Mutating a nanobody against a DUF721 domain-containing protein

The target was a DUF721 domain-containing protein from Actinomycetota.

Target sequence: MRKINGILREALAGEGLERVEDLLAIKKAWNESGRFPEGTPCGFKGKRLVIRVNSHAWAQEMSMRRQEILGFLEDATRVKIEDIVIKVKPKV

Starting nanobody, numbered sequentially rather than by an antibody scheme: EVQLVESGGGLVQAGESLRLSCAASGSLFNVLSMGWYRQPPGKQREGVAAILDDGYLLYAESVKGRFAISKANAKNTVYLQMNSLRPEDTAVYYCKVLLLSGPYWGQGTQVTVSS

Predicted complex (target, then binder):
Amino acid sequence: MRKINGILREALAGEGLERVEDLLAIKKAWNESGRFPEGTPCGFKGKRLVIRVNSHAWAQEMSMRRQEILGFLEDATRVKIEDIVIKVKPKV
Amino acid sequence: EVQLVESGGGLVQAGESLRLSCAASGSLFNVLSMGWYRQPPGKQREGVAAILDDGYLLYAESVKGRFAISKANAKNTVYLQMNSLRPEDTAVYYCKVLLLSGPYWGQGTQVTVSS
């Protein structure tokens, strides 16, 4: 529970309360589905959802599943999302 | 189905306090957050405060230190204590309950702060 709020604070600095709630709904649906274990919704760039992965290989795989991800988000949430952006966040 | 009943708005002088209440009833399954939004005259609706499902509290920067959100779990009621009110706090205040299935909104209650 605390880890979800920490990620929301970091990713949404300067965003409004509504965007925090939107990301919370997305993260809950995402995690409960179990369909995309290698990716983590972490924020927004405009009308695009940012999904973080740990490696470039997973970024390529997630990009190939773009339409599957968009379909899932449309069916599982009421948040309007026009596209996704996949970011790799390696440690070093 | 979720029903929200808001109360506590009114006209007050700058520097005074008000307490808003929102009682939620119905099928309260998978509640993700409960909170308050406001729409100032001629402006877009904006977030004010929320309690997340893990108890974490969020506040808009403009109300930090002046407003306090709390929840009476036994009654599914959320409160907004508004202290040190300013004319710019004038708005219609809306209760919002966010379920996994989507948001539910109250009808709104007017808060007017005169100088």

All structures and binding effects described here were predicted by computation, and none was observed in an experiment.

The first variant changed the nanobody's Leu32 to Lys, Asp54 to Ser and Tyr56 to His. It ranked worse than the starting design, which remained the current lead. Leu32, in CDR1, had rested against the target's Leu24, Ala25 and Lys28. In CDR2, Asp54 had touched target Met1 and hydrogen-bonded to Asn5, which Tyr56 also touched. The variant had no reliable docking position, so its contacts could not be read. A positive charge beside target Lys28, on an otherwise nonpolar patch, was one plausible liability.

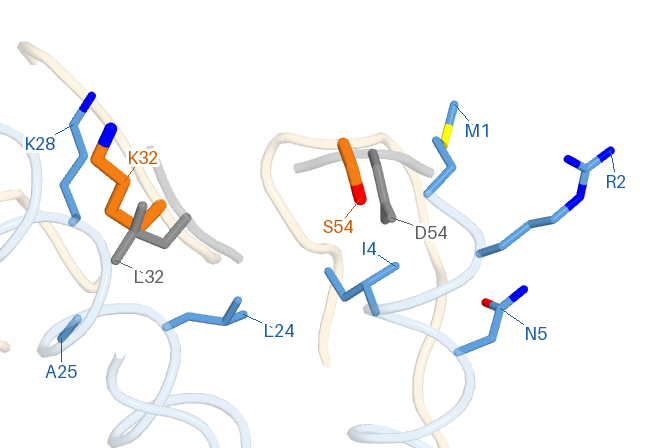
Leu32 to Lys and Asp54 to Ser near target Met1, Asn5, Leu24, Ala25 and Lys28, with old side chains gray, new ones orange and target residues blue. Throughout, dashed lines are the polar contacts of just the one model drawn; the text counts only contacts that most of the models share.

Asn30 to Arg, Asp53 to Glu and Ser101 to Gly together also ranked worse. Asn30 had made no lasting contact, Asp53 had formed a salt bridge with target Lys28, and Ser101 in CDR3 had shared a backbone hydrogen bond with target Arg78. Glutamate preserved the charge at 53, while glycine could have loosened CDR3, but the binder's placement was too uncertain to identify a cause.

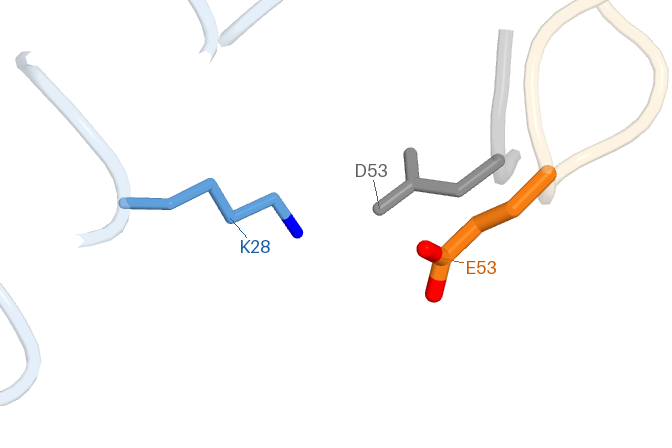
Asp53 to Glu beside target Lys28, overlaid on the earlier pose.

Combining Asp53 to Arg, Lys96 to Glu and Leu98 to Phe gave a worse ranking. Asp53 had paired with target Lys28, and Lys96 in CDR3 with target Glu21, against which Leu98 also lay. No dependable complex emerged. The two charge reversals would be expected to turn both salt bridges into repulsions, though the bulkier ring at 98 may have contributed.

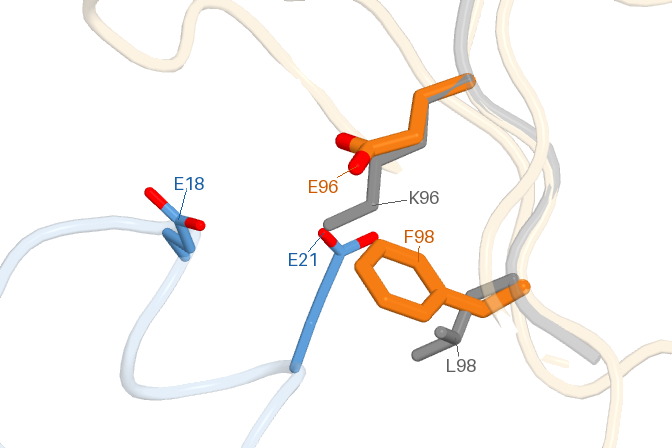
Leu98 to Phe and Lys96 to Glu near target Glu18 and Glu21, overlaid on the earlier pose.

A variant carrying Ala50 to Val, Leu100 to Ile and Gly102 to Ala ranked worse as well. Ala50 in CDR2 had sat against target Leu17, Leu100 in CDR3 had covered target Lys28 and Ala29, and Gly102 had grazed target Arg78. The new arrangement was unresolved. Each mutation added bulk or branching near the backbone, where even a conservative change can disturb a close fit.

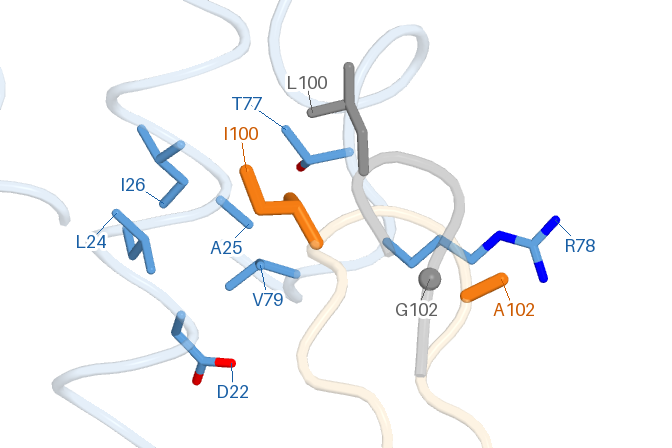
Leu100 to Ile and Gly102 to Ala near target Ala25, Thr77 and Arg78, overlaid on the earlier pose.

With Leu52 to Ala, Leu100 to Phe and Ser101 to Thr, the design again ranked worse. Leu52 in CDR2 had only brushed target Asn5 and Leu24, whereas the other two residues had held CDR3 against target Lys28, Ala29 and Arg78. The model found no convincing pose. A rigid ring might have suited the helix surface less well than leucine, but its effect was not isolated.

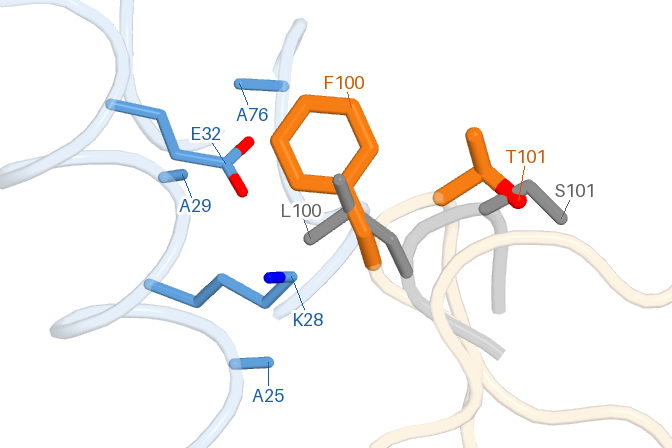
Leu100 to Phe and Ser101 to Thr near target Ala25, Lys28, Ala29, Glu32 and Ala76.

The next variant joined Asn30 to Arg, Leu32 to Val and Asp53 to Glu. It ranked better and became the current lead. Arg30 reached from CDR1 to form a new salt bridge with the target's Glu32, and Glu53 kept the bridge to target Lys28. The shorter Val32 retained target Leu24 and Ala25 but no longer met Lys28, while Leu100 gained contact with Ala25. Asp54 lost its hydrogen bond to target Asn5, and Lys96 its close packing against target Glu21. Arg30 and Glu53 had already appeared in a variant that ranked worse, so their value evidently depended on having Val32, keeping Ser101, or both.

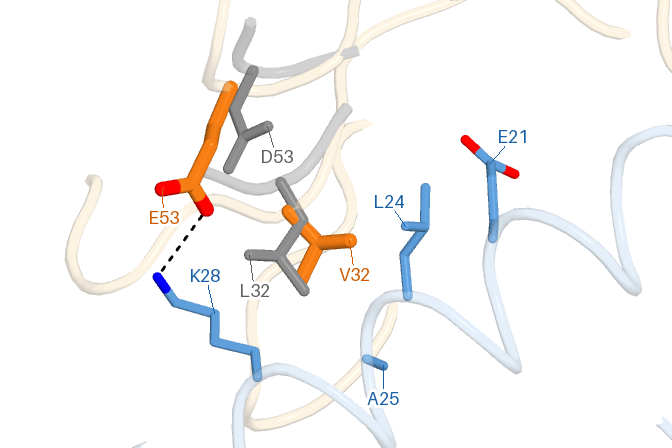
Leu32 to Val and Asp53 to Glu near target Glu21, Leu24, Ala25 and Lys28.

Leu52 to Tyr, Tyr56 to Arg and Leu100 to Ala left the design ranking far worse than this lead. Leu52 had packed against target Leu24, Tyr56 had skimmed target Met1, and Leu100 had spanned target Ala25, Lys28 and Ala29. No trustworthy pose remained. Alanine probably could not cover the same surface, and tyrosine may have crowded Leu24.

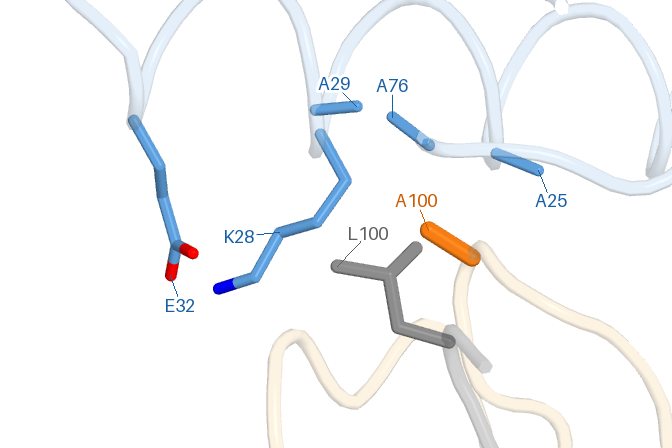
Leu100 to Ala near target Ala25, Lys28 and Ala29.

The combination of Arg30 to Lys, Val31 to Ile and Gly102 to Leu ranked far worse. Arg30 had bridged to target Glu32, while Val31 and Gly102 had lain at the margins of target Lys28 and Arg78, respectively. The binder could not be placed with confidence. Since lysine kept the positive charge, extra bulk at those margins was a reasonable, unproven suspect.

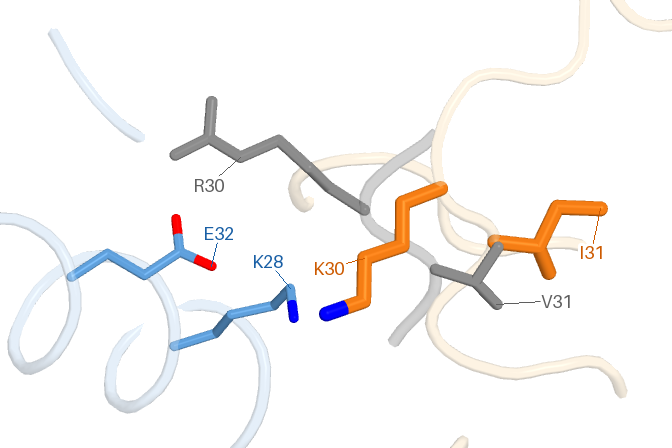
Arg30 to Lys and Val31 to Ile near target Lys28 and Glu32, overlaid on the earlier pose.

Changing Tyr56 to Thr, Leu98 to Asp and Leu100 to Lys produced a far worse ranking. Tyr56 had contributed little contact, but Leu98 had leaned on target Glu21 and Leu100 on the surface around target Lys28. Although the new pose was uncertain, both leucines had been replaced by a charge of the same sign as the neighboring target residue, likely trading packing for repulsion.

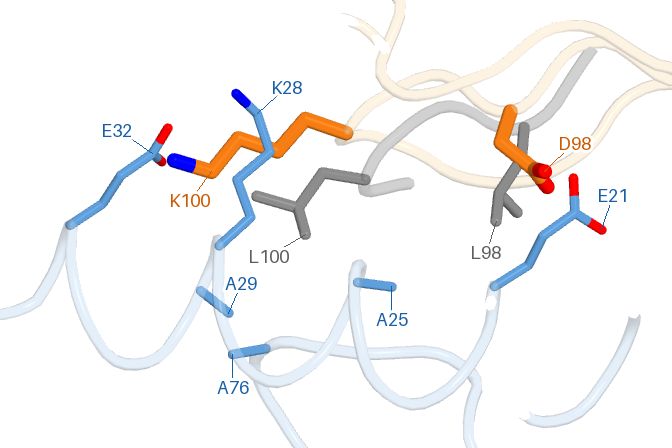
Leu100 to Lys and Leu98 to Asp near target Glu21, Ala25, Lys28 and Ala29, overlaid on the earlier pose.

Ser101 to Gly, made alone, ranked far worse. The backbone hydrogen bond between Ser101 and target Arg78 gave way to a complex with no settled geometry. Glycine can still make backbone bonds, so the cost may have come from greater flexibility in this version of the nanobody.

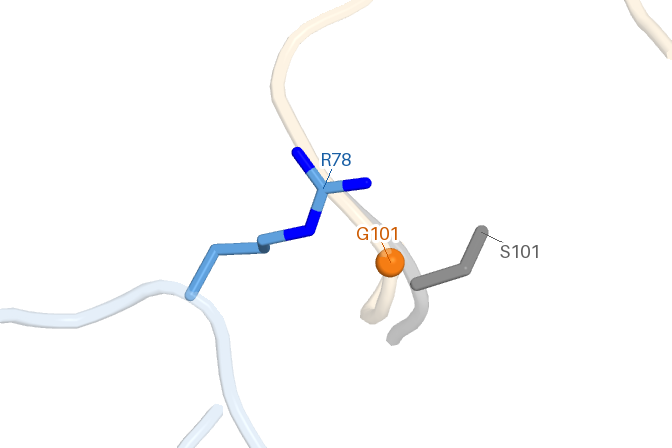
Ser101 to Gly beside target Arg78, overlaid on the earlier pose.

Phe29 to Thr, Tyr56 to Ser and Ser101 to Gly together ranked better, and all three passed into the current lead. Position 29 in CDR1 had no persistent target contact before or after, and Ser56 gave up the tyrosine's faint touch on target Met1. Gly101 lay lightly against target Ala76, Thr77 and Arg78, without the former hydrogen bond. These contacts did not explain the gain. The same glycine had just been costly on its own, so one or both companion mutations apparently changed how it was accommodated.

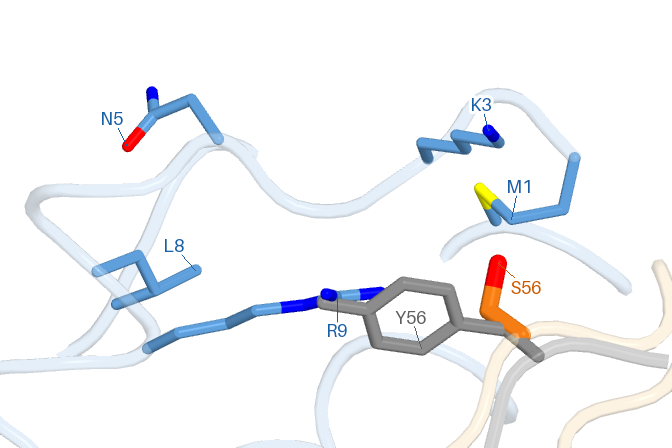
Tyr56 to Ser near target Met1, Lys3, Asn5, Leu8 and Arg9.

A variant with Arg30 to Val, Glu53 to Pro and Gly102 to Glu ranked far worse and lacked a credible pose. It removed the charged partners of both target Glu32 and Lys28, and added a side chain where Gly102 had just reached target Thr77. Losing two salt bridges was a likely cost, and proline may also have distorted CDR2.

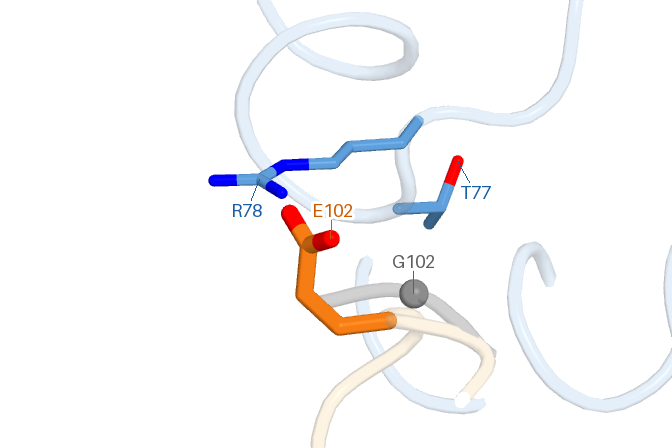
Gly102 to Glu near target Thr77 and Arg78, overlaid on the earlier pose.

The single mutation Leu99 to Arg ranked better and was carried forward in the current lead. Neither side chain at this CDR3 position made steady contact with the target. Nearby, however, Gly101 gained a backbone-to-backbone hydrogen bond with target Ala76, while framework Tyr37 lost one to the backbone of target Glu18. The benefit therefore seemed indirect, perhaps arising from a shift in the loop.

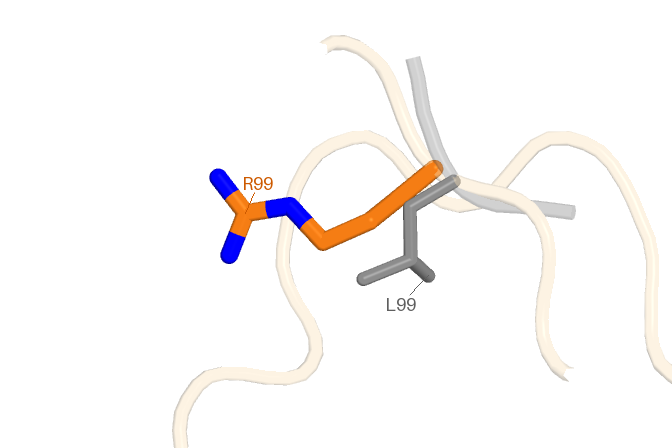
Leu99 to Arg, with no target residue close enough to be drawn.

Val32 to Met, by itself, ranked far worse. Valine had fitted against target Leu24 and Ala25, whereas methionine met Ala25 and Lys28 and left Leu24. Leu100 also lost its contact with Ala25, although Lys96 regained packing against target Glu21. Both side chains were hydrophobic, which suggested that size and shape mattered here, with the longer one disrupting how two binder loops shared the helix.

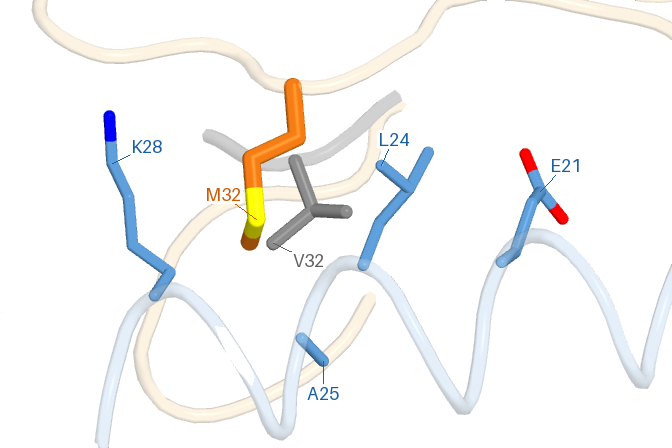
Val32 to Met near target Glu21, Leu24, Ala25 and Lys28.

Arg30 to Lys, Val32 to Ile and Leu100 to Tyr made a variant that ranked far worse. Lys30 preserved the salt bridge with target Glu32, and Ile32 kept target Leu24 and Ala25 while extending to Lys28. Tyr100 lay against target Lys28 and Glu32, abandoning Ala25 and Ala29. Losing the leucine's fit over those two alanines was a plausible cause, though the three effects could not be separated.

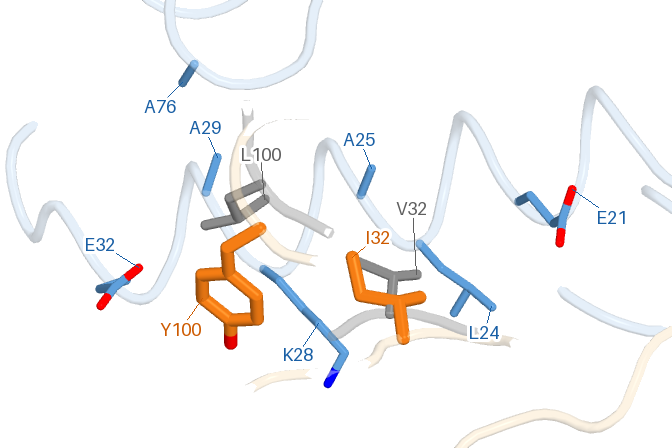
Leu100 to Tyr and Val32 to Ile near target Leu24, Ala25, Lys28, Ala29 and Glu32.

On its own, Gly102 to Thr ranked far worse. Glycine had lightly touched target Thr77 and Arg78. Threonine kept no regular contact, and neighboring Gly101 lost its backbone bond to target Ala76. The loop probably needed glycine's small size or conformational freedom to approach the target, an inference consistent with the earlier variants bearing Ala, Leu or Glu at 102.

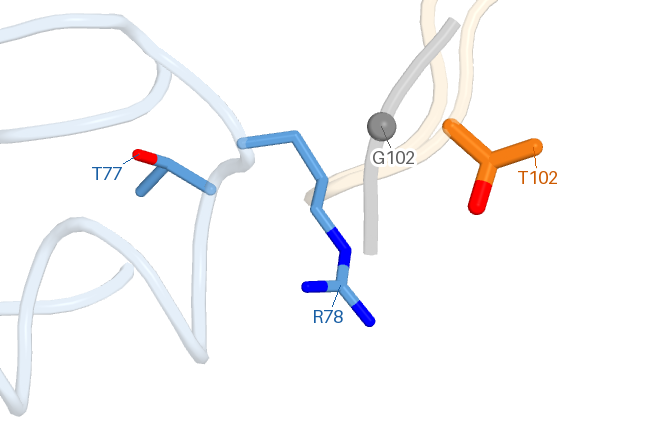
Gly102 to Thr near target Thr77 and Arg78.

Ala50 to Thr ranked about the same, and the current lead kept its alanine. The contact at this position moved from target Leu17 to Glu21. A small, partly polar side chain seemed tolerable between those nonpolar and charged neighbors, with one contact roughly compensating for the other.

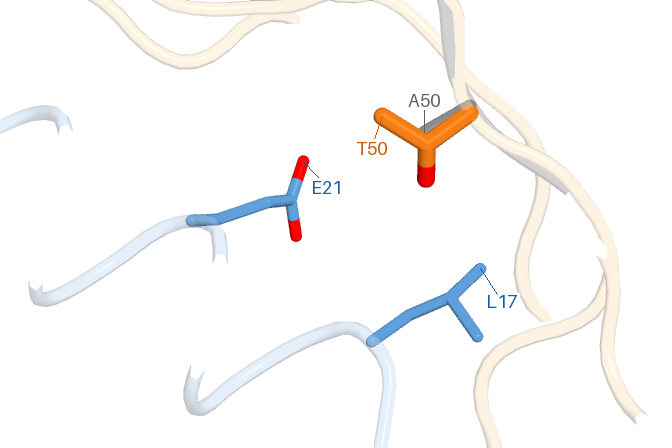
Ala50 to Thr near target Leu17 and Glu21, with the old binder overlaid on the new pose.

Val32 to Gln, Leu58 to Phe and Gly101 to Glu together ranked far worse. Val32 had covered target Leu24 and Ala25, Leu58 in CDR2 had nestled among target Leu12, Leu17 and Val20, and Gly101 had bonded to target Ala76. No reliable structure showed which change mattered. All three enlarged closely fitted residues, and glutamine also brought a polar group to a nonpolar patch.

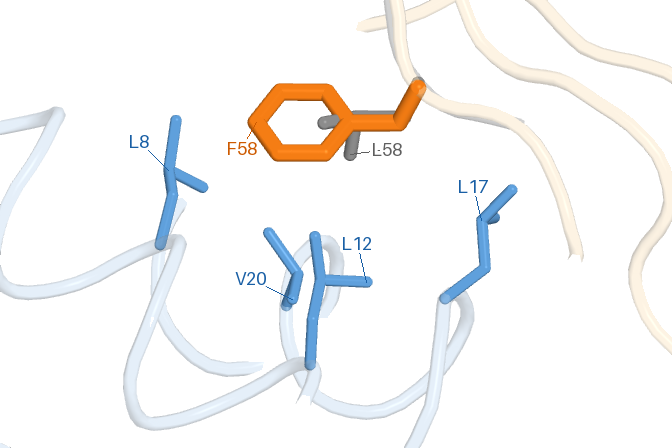
Leu58 to Phe near target Leu8, Leu12, Leu17 and Val20, overlaid on the earlier pose.

The best design overall was the lead established by Leu99 to Arg, which also carried Thr29, Arg30, Val32, Glu53, Ser56 and Gly101. It ranked far better than the start, and its interface was predicted with moderate confidence.

Final sequence: EVQLVESGGGLVQAGESLRLSCAASGSLTRVVSMGWYRQPPGKQREGVAAILEDGSLLYAESVKGRFAISKANAKNTVYLQMNSLRPEDTAVYYCKVLRLGGPYWGQGTQVTVSS

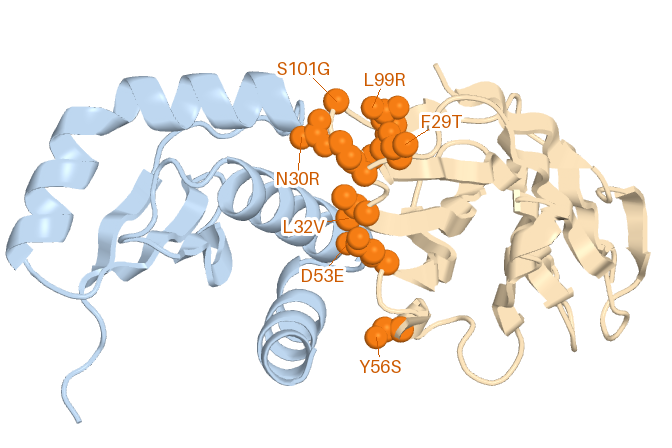
The whole final complex, with the target pale blue, the binder pale orange and side chains that differ from the start as orange spheres.

The predictions favored a binder that matched the charges along the target's helical surface. Arg30 paired with target Glu32, Glu53 with target Lys28, and Lys96 with target Glu21. That glutamate also received hydrogen bonds from the binder's Ser33 and Tyr37 and was flanked by Leu98. Between the charges, the favored side chains were nonpolar and of modest size: Val32 on target Leu24 and Ala25, Leu52 on Leu24, and Leu100 across Ala25, Lys28 and Ala29. Leu58 covered target Leu12, Leu17 and Val20, helped at Leu17 by Tyr37 and Ala50, although threonine served about as well at 50.

In CDR3, the predictions favored glycine at 102 and a close backbone approach from 101 to target Ala76. Arg99 helped without a contact of its own, and Gly101 was favorable only in the company of other mutations. The clearest things to avoid were a long side chain at binder position 32 and a replacement for Gly102, each supported by a single mutation. Reversing or removing the paired charges and replacing Leu100 were also disfavored, though that evidence came only from combined mutations.